Biochemist: The target is a bacterial POTRA domain-containing protein: MQKKYWALALLTGFSSVALPVHASEFDQYLQEKNIIDSKFKIQKKAELNELLAVLSAEDSRTLPLQIDQNTIIEQLQLSANKTTLKGMIITPDFSQFEKDLGRKEVMKVIRNNLLNNCEIFFEHRYQIENPYKVELSLNSQTQTYKTDISQKDCKLK

The starting minibinder is: LFIFAIILVLLDINYDFRTYEIRRRLKESGYSDEEIEEVVKELEKEHKEARKEIKRTRKRILKILL

Modelled complex:
């Protein structure tokens, strides 16, 4: 068995499948600026926070944003160690859902949907290789639901 | 843009509660489980297409910015 066949299998695999350790373009930019190192560990936290504050401000220029008849994005904040999201569910139809299921089950629905989107929230390698969490706060017409996830909750590697 | 992550999670939450409401209304109206599942399957197809379009739009915007 020759190393040539092993190398061909690796190249085919790389070109066909996104790998779990793949660095995003944002990770590459941060490495280029020495904000994170070659192992994606944060070296310049204050500079990262400053950059993320600018990105948060750009994303926030359109907020509050109603994305459909039922929901509003209220706030988005990024920092080196977390993403904070705030939304509103404004439809009265959600109140029936709350009444039928109860707070505990609605919270499970919210948390499960957060977990189903782990790949978008932890898109960048630095968010996986450093302490990081995503905090979500949702306001309905009746109550507030707060939950968070970490990379461990998402089982990303 | 990082805002797309919250758009997707809100879209998914909205899908879950509306699917629950549709199942409840159809069951109360006397539809069979098979009939209800056919309706929900169409809603799921529409939801998956909406998610795909949002991801496609995000990818295009990132290409323009980078």
């Amino acid at each position: 068995m020759q190393k040539k066949y092993w190398a061909l299998a690796l190249l085919t695999g790389f070109s066909s499948v996104a790998l779990p350790v793949h660095a995003s373009e944002f990770d590459q930019y941060l490495q280029e600026k020495n904000i994170i190192d070659s192992k994606f560990k944060i070296q310049k936290k204050a500079e990262l926070n400053e950059l993320l504050a600018v990105l948060s401000a750009e994303d926030s220029r359109t907020l509050p944003l109603q994305i459909d008849q039922n929901t509003i994005i209220e706030q988005l904040q990024l920092s080196a160690n977390k993403t904070t999201l705030k939304g509103m569910i404004i439809t009265p139809d959600f109140s029936q859902f709350e009444k039928d299921l109860g707070r505990k089950e609605v919270m499970k629905v919210i948390r499960n949907n957060l977990l189903n989107n782990c790949e978008i929230f932890f898109e960048h390698r630095y968010q996986i290789e450093n302490p990081y969490k995503v905090e979500l706060s949702l306001n309905s017409q009746t109550q507030t639901y707060k939950t968070d996830i970490s990379q461990k909750d998402c089982k990303l590697k | 843009l990082f805002i797309f992550a919250i758009i997707l999670v809100l879209l998914d939450i909205n899908y879950d509660f509306r699917t629950y409401e549709i199942r409840r209304r159809l069951k109360e109206s006397g539809y069979s489980d098979e009939e209800i599942e056919e309706v929900v399957k169409e809603l799921e197809k529409e939801h998956k297409e909406a998610r795909k379009e949002i991801k496609r739009t995000r990818k295009r915007i990132l290409k323009i910015l980078l």

Where do they meet?

Structural biologist: The binder's first helix lies between target strands bearing I67, I73 and L85 and helices bearing F97, I110 and F121. Its second helix adds polar contacts. Nothing here has been made or assayed, so structures and outcomes are all predictions. Let's give binder sites as positions and keep names like F121 for target residues.

Biochemist: Take F to W at position 2, R to M at 18 and R to K at 58. The phenylalanine rests on L76, L78 and H124, arginine 18 grazes N70, and arginine 58 pairs with E123. How does this variant stack up?

Structural biologist: Roughly level with the start in predicted binding. Each replacement keeps the same partners, so the start remains the incumbent.

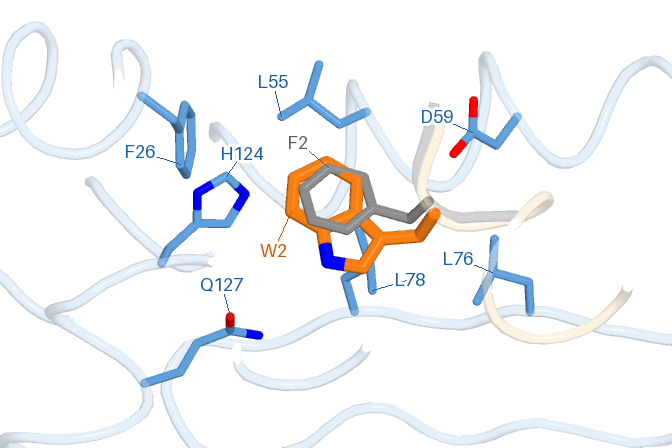
F to W at position 2 near target L76, L78 and H124, with the old side chain gray, the new orange and target residues blue. Dashes in these pictures mark polar contacts in a single prediction; the text goes by what most predictions agree on, which may be fewer bonds.

Biochemist: Would V to Q at position 9 with L to I at 10 be better? The valine touches L114 and F121, the leucine I67 and T71.

Structural biologist: Probably not; it looks worse, and no reliable binding arrangement emerges. Burying a polar amide could be costly, though the isoleucine may contribute.

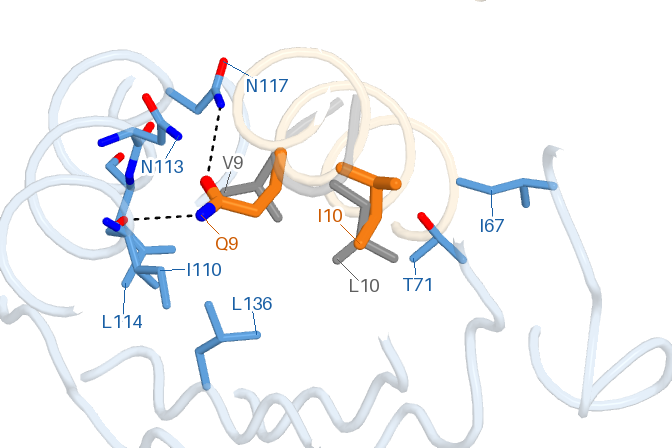
V to Q at position 9 and L to I at 10, with target I67, T71 and L114.

Biochemist: Position 13 sits against I110 and N113. Does I to G there weaken or strengthen the grip?

Structural biologist: It weakens the predicted grip, again leaving the placement uncertain. Glycine likely removes hydrophobic packing and loosens the helix.

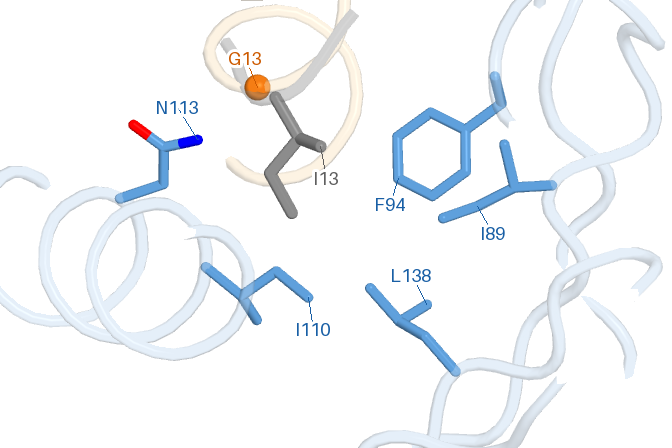
I to G at position 13, with target I110 and N113.

Biochemist: Does L to M at position 10 with Y to W at 20 make it stick better? The leucine meets I67 and T71; the tyrosine contacts F97 and L101 and hydrogen-bonds to D100.

Structural biologist: Yes, predicted binding improves, making this the incumbent. Methionine also reaches L138, while tryptophan adds Q96 but loses the hydrogen bond. Either a flexible reach or a broader ring could explain it.

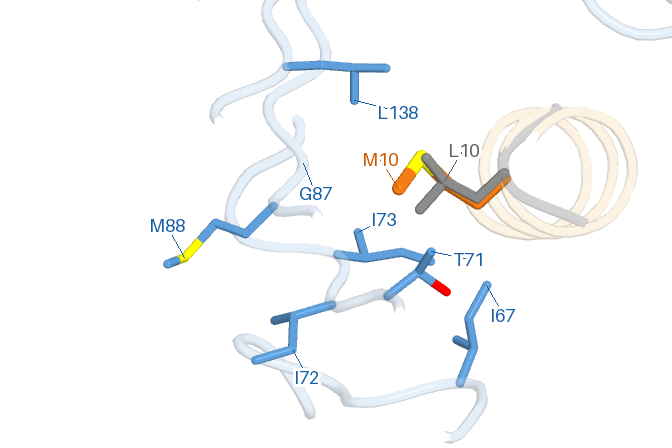
L to M at position 10, with target I67, T71 and L138.

Biochemist: Is the target held less tightly after I to T at position 7 and V to I at 9? The isoleucine covers I67 and I73, the valine L114, N117 and F121.

Structural biologist: Yes, far less tightly in the prediction. Position 7 loses I73 and position 9 loses L114. Threonine may be too polar, or isoleucine too bulky.

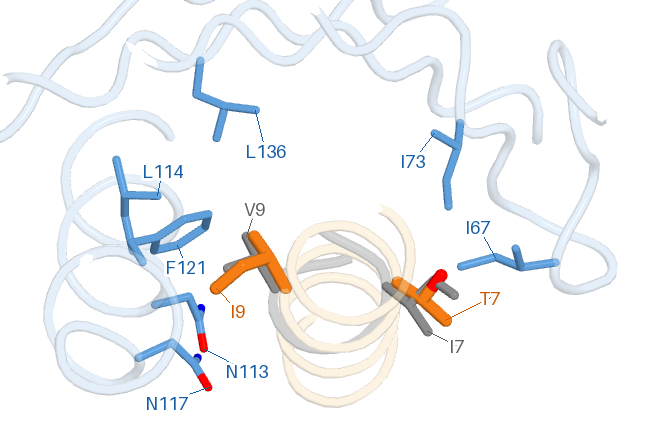
I to T at position 7 and V to I at 9, with target I67, I73 and L114.

Biochemist: How does F to W at position 2 compare alone? The phenylalanine now touches L78 and H124, its backbone bonded to D59.

Structural biologist: Roughly level in predicted binding, so it isn't kept. Tryptophan adds F26, L55 and L76, apparently without benefit.

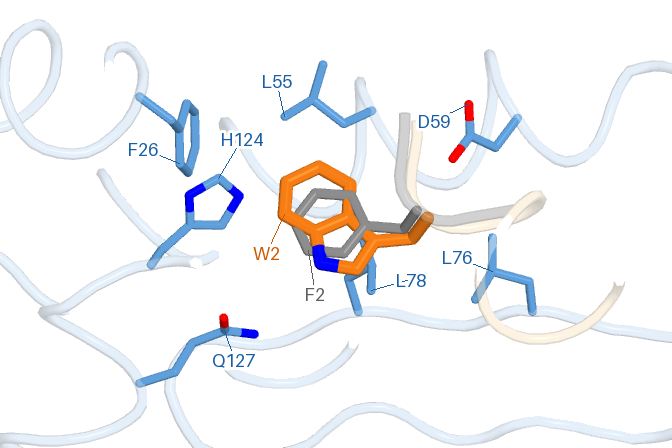
F to W at position 2, with target F26, L55 and L76.

Biochemist: Would F to W at position 2 help alongside L to Q at 66? That terminal leucine leans on E25.

Structural biologist: Probably, yes; it is predicted to bind better, and both edits carry forward. Tryptophan adds L76, and glutamine has no stable partner. Since tryptophan alone changed little, the polar terminus or the combination presumably matters, though the contacts don't show how.

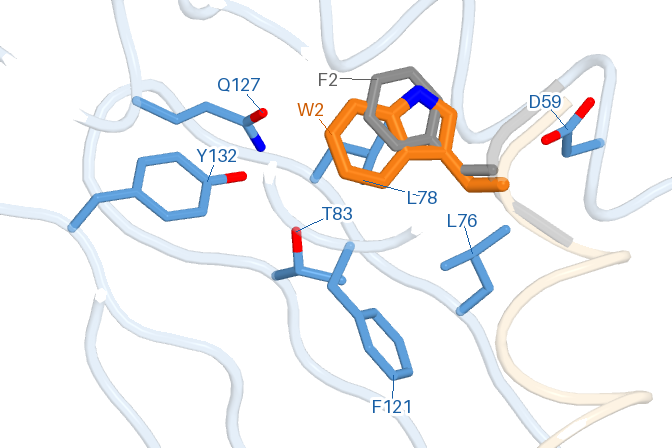
F to W at position 2, with target D59, L76 and L78.

Biochemist: Position 48, on the second helix, has no lasting target contact. Does K to E there weaken or strengthen the grip?

Structural biologist: Neither, as modelled, and the incumbent stays. Glutamate finds no partner either, which may explain why reversing the charge matters little.

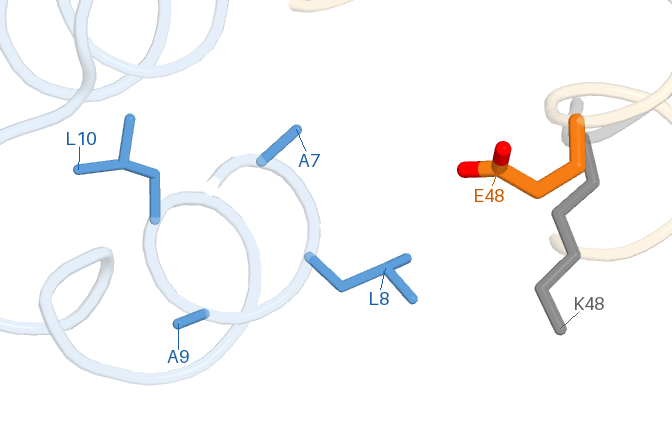
K to E at position 48, with target A7, L8, A9 and L10.

Biochemist: Does L to E at position 1 with E to N at 46 improve binding? The leucine brushes D59; position 46 is off the interface.

Structural biologist: No, predicted binding worsens, although position 1 gains a backbone hydrogen bond to D59 and a bond to H124. The contacts don't explain it; charge repulsion from D59 or a less stable second helix might.

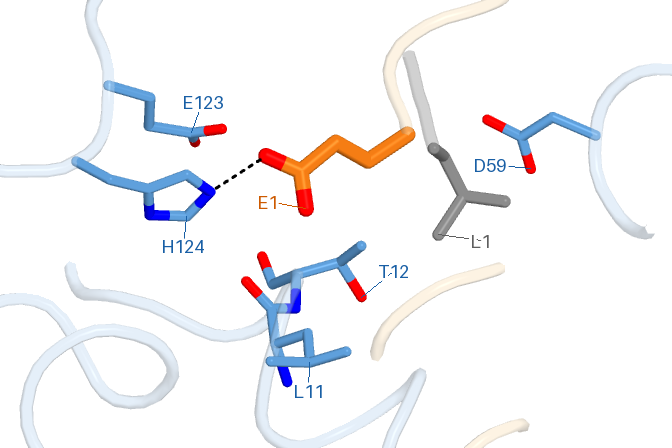
L to E at position 1, with target D59 and H124.

Biochemist: Position 5 nestles against I120 and F121. Does A to F there loosen the hold?

Structural biologist: Yes, the modelled hold is looser. The ring keeps those neighbors, but position 10 loses I67 and position 58 loses I120, suggesting that its bulk shifts the binder.

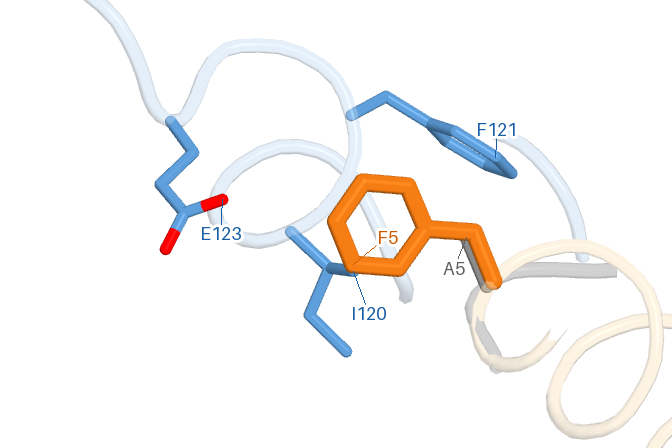
A to F at position 5, with target I120 and F121.

Biochemist: Consider F to Y at position 4, D to N at 16 and W to Y at 20. Position 4 skims I120, 16 touches V109 and bonds to N113, and 20 covers Q96, F97, D100 and L101. How does that stack up?

Structural biologist: Behind the incumbent in predicted binding. Positions 4 and 16 keep their partners, while 20 trades Q96 for a hydrogen bond to D100. The smaller ring or the lost charge could be responsible.

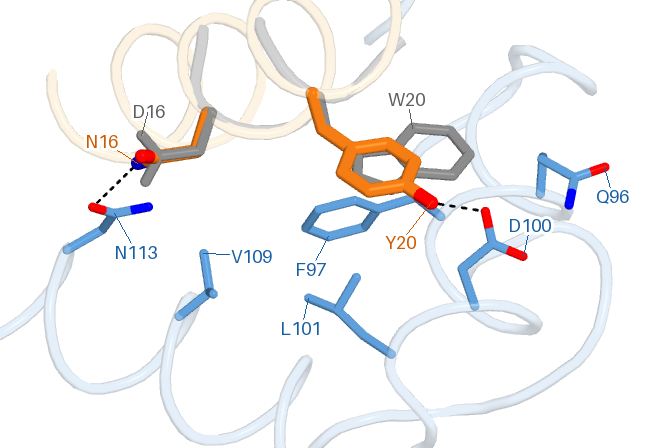
W to Y at position 20 and D to N at 16, with target F97, D100 and N113.

Biochemist: Would I to A at position 6, which lies on I73 and L85, be better?

Structural biologist: Probably, yes; predicted binding improves, and this becomes the incumbent. Alanine retains both contacts, while position 3 gains I73 and position 13 gains L138. A smaller, helix-favoring residue plausibly lets the helix settle closer.

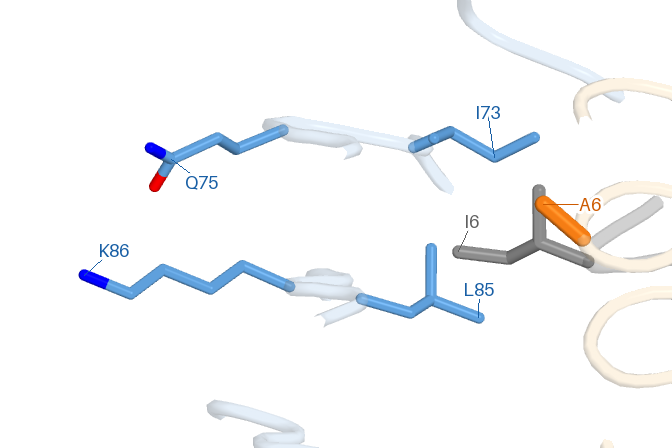
I to A at position 6, with target I73 and L85.

Biochemist: Does D to N at position 16 with R to K at 58 weaken or strengthen the grip? The aspartate meets V109 and N113, the arginine I120 and E123.

Structural biologist: It weakens the computed grip. Asparagine keeps its contacts; lysine keeps the salt bridge but loses I120. Lysine appeared in a level variant and asparagine only in poorer ones, so I suspect position 16, without proof.

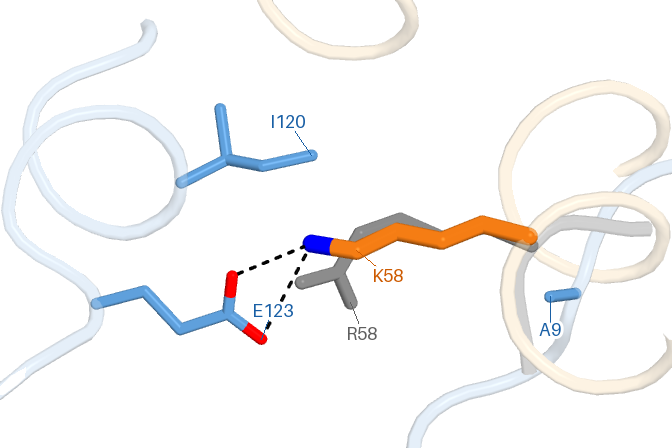
R to K at position 58, with target I120 and E123.

Biochemist: Position 8 rests on I120. Does L to P there make it stick better?

Structural biologist: No, predicted binding is much worse. Proline still touches I120, but position 3 loses packing against D59. Lacking a backbone NH, proline probably distorts the helix.

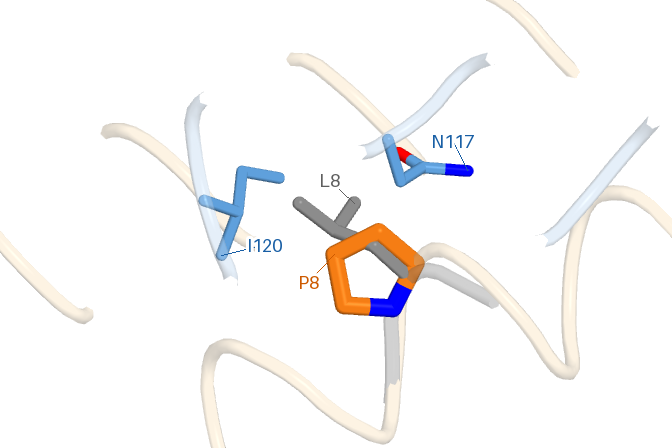
L to P at position 8, with target N117 and I120.

Biochemist: Is binding looser after A to G at position 5 and I to V at 13? The alanine contacts I120 and F121, the isoleucine I110, N113 and L138.

Structural biologist: No, it is predicted to be about equally tight, so the incumbent stands. Glycine hardly reaches its neighbors and valine loses L138. Unlike the earlier glycine at 13, valine seems to preserve enough packing.

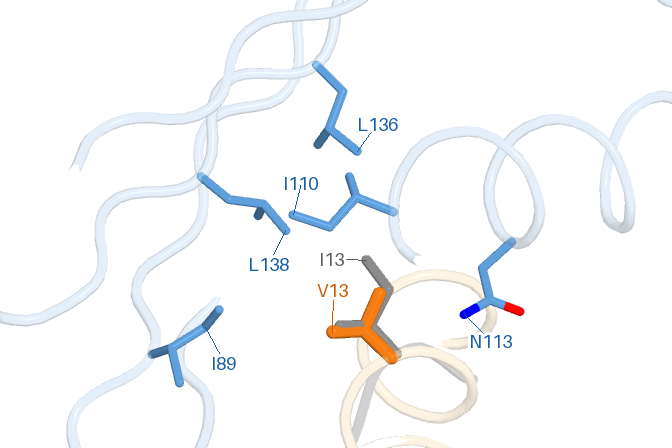
I to V at position 13, with target I110, N113 and L138.

Biochemist: How does W to D at position 2 compare? The tryptophan touches F26, L52, L55, L76 and L78, its backbone bonded to D59.

Structural biologist: Roughly level in the prediction, and not kept. Aspartate retains only L76 and L78, and the backbone bonds from positions 2 and 3 to D59 disappear. This end of the helix evidently contributes less than its contacts suggest.

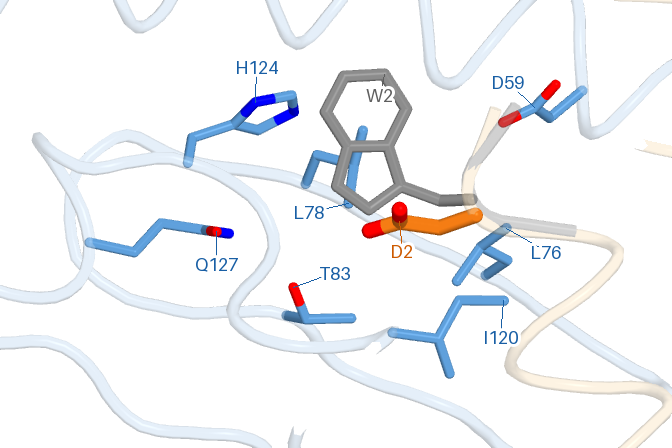
W to D at position 2, with target D59, L76 and L78.

Biochemist: Would K to R at position 41, away from the target, be better?

Structural biologist: Probably not; predicted binding looks unchanged, and lysine stays. Arginine preserves the charge and likewise finds no partner.

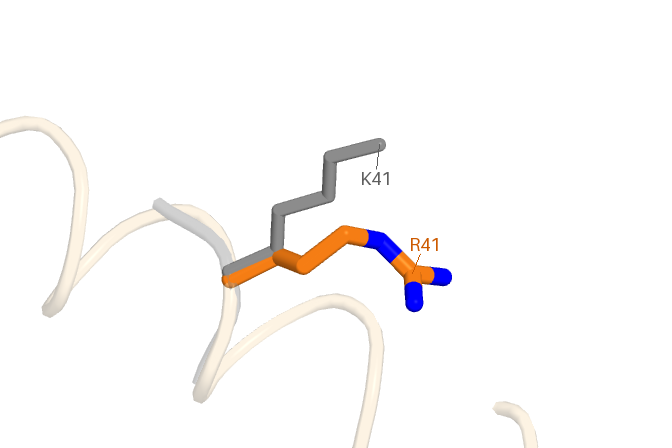
K to R at position 41, with no target residue close enough to draw.

Biochemist: What about L to M at position 1, T to I at 19 and R to N at 25? Position 1 grazes D59; the others make no persistent contact. Weaker or stronger?

Structural biologist: Stronger, as predicted, and all three carry forward. Their own contacts are unchanged, while position 11 picks up I67 from position 10. The contacts offer no clear explanation, and no single edit can take credit.

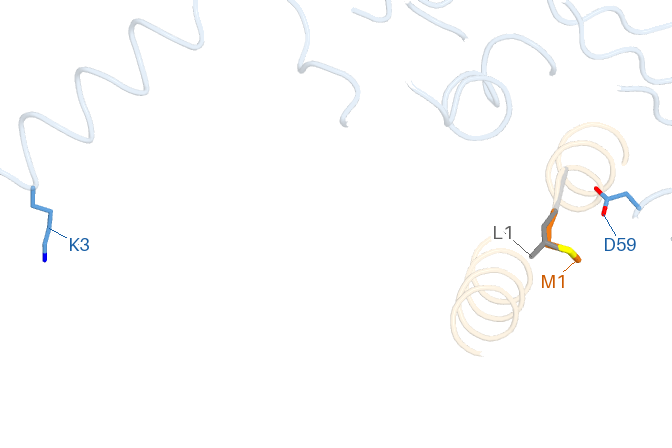
L to M at position 1, with target K3 and D59.

Biochemist: Which design is best overall?

Structural biologist: That one, with a confidently modelled interface and far better predicted binding than the start: MWIFAAILVMLDINYDFRIWEIRRNLKESGYSDEEIEEVVKELEKEHKEARKEIKRTRKRILKILQ

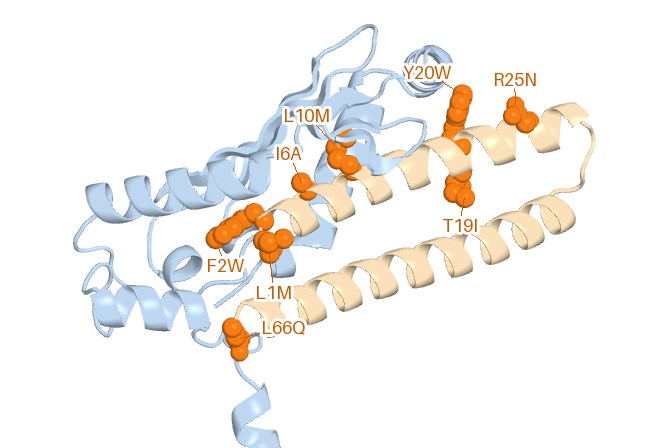
The final complex, target pale blue and binder pale orange, with side chains that differ from the start as orange spheres.

Biochemist: So what does this target want?

Structural biologist: The predictions favor an unbroken helix with a hydrophobic face: isoleucine at 7 against I67 and I73, valine at 9 against L114 and F121, and isoleucine or valine at 13 against I110. Small residues suit position 5, beside I120, and position 6, beside L85. Methionine at 10, reaching L138, and tryptophan at 20, over F97, are favored as a pair.

Aspartate at 16, bonded to N113, is worth keeping. Position 3 on I73, phenylalanine 17 on F94, and polar positions 12 and 14 at N117 and N70 also line the interface, though they were never varied. Positions 2, 41 and 48 look tolerant. Avoid proline at 8, glycine at 13 and a large ring at 5, and be wary of polar residues at 7 and 9.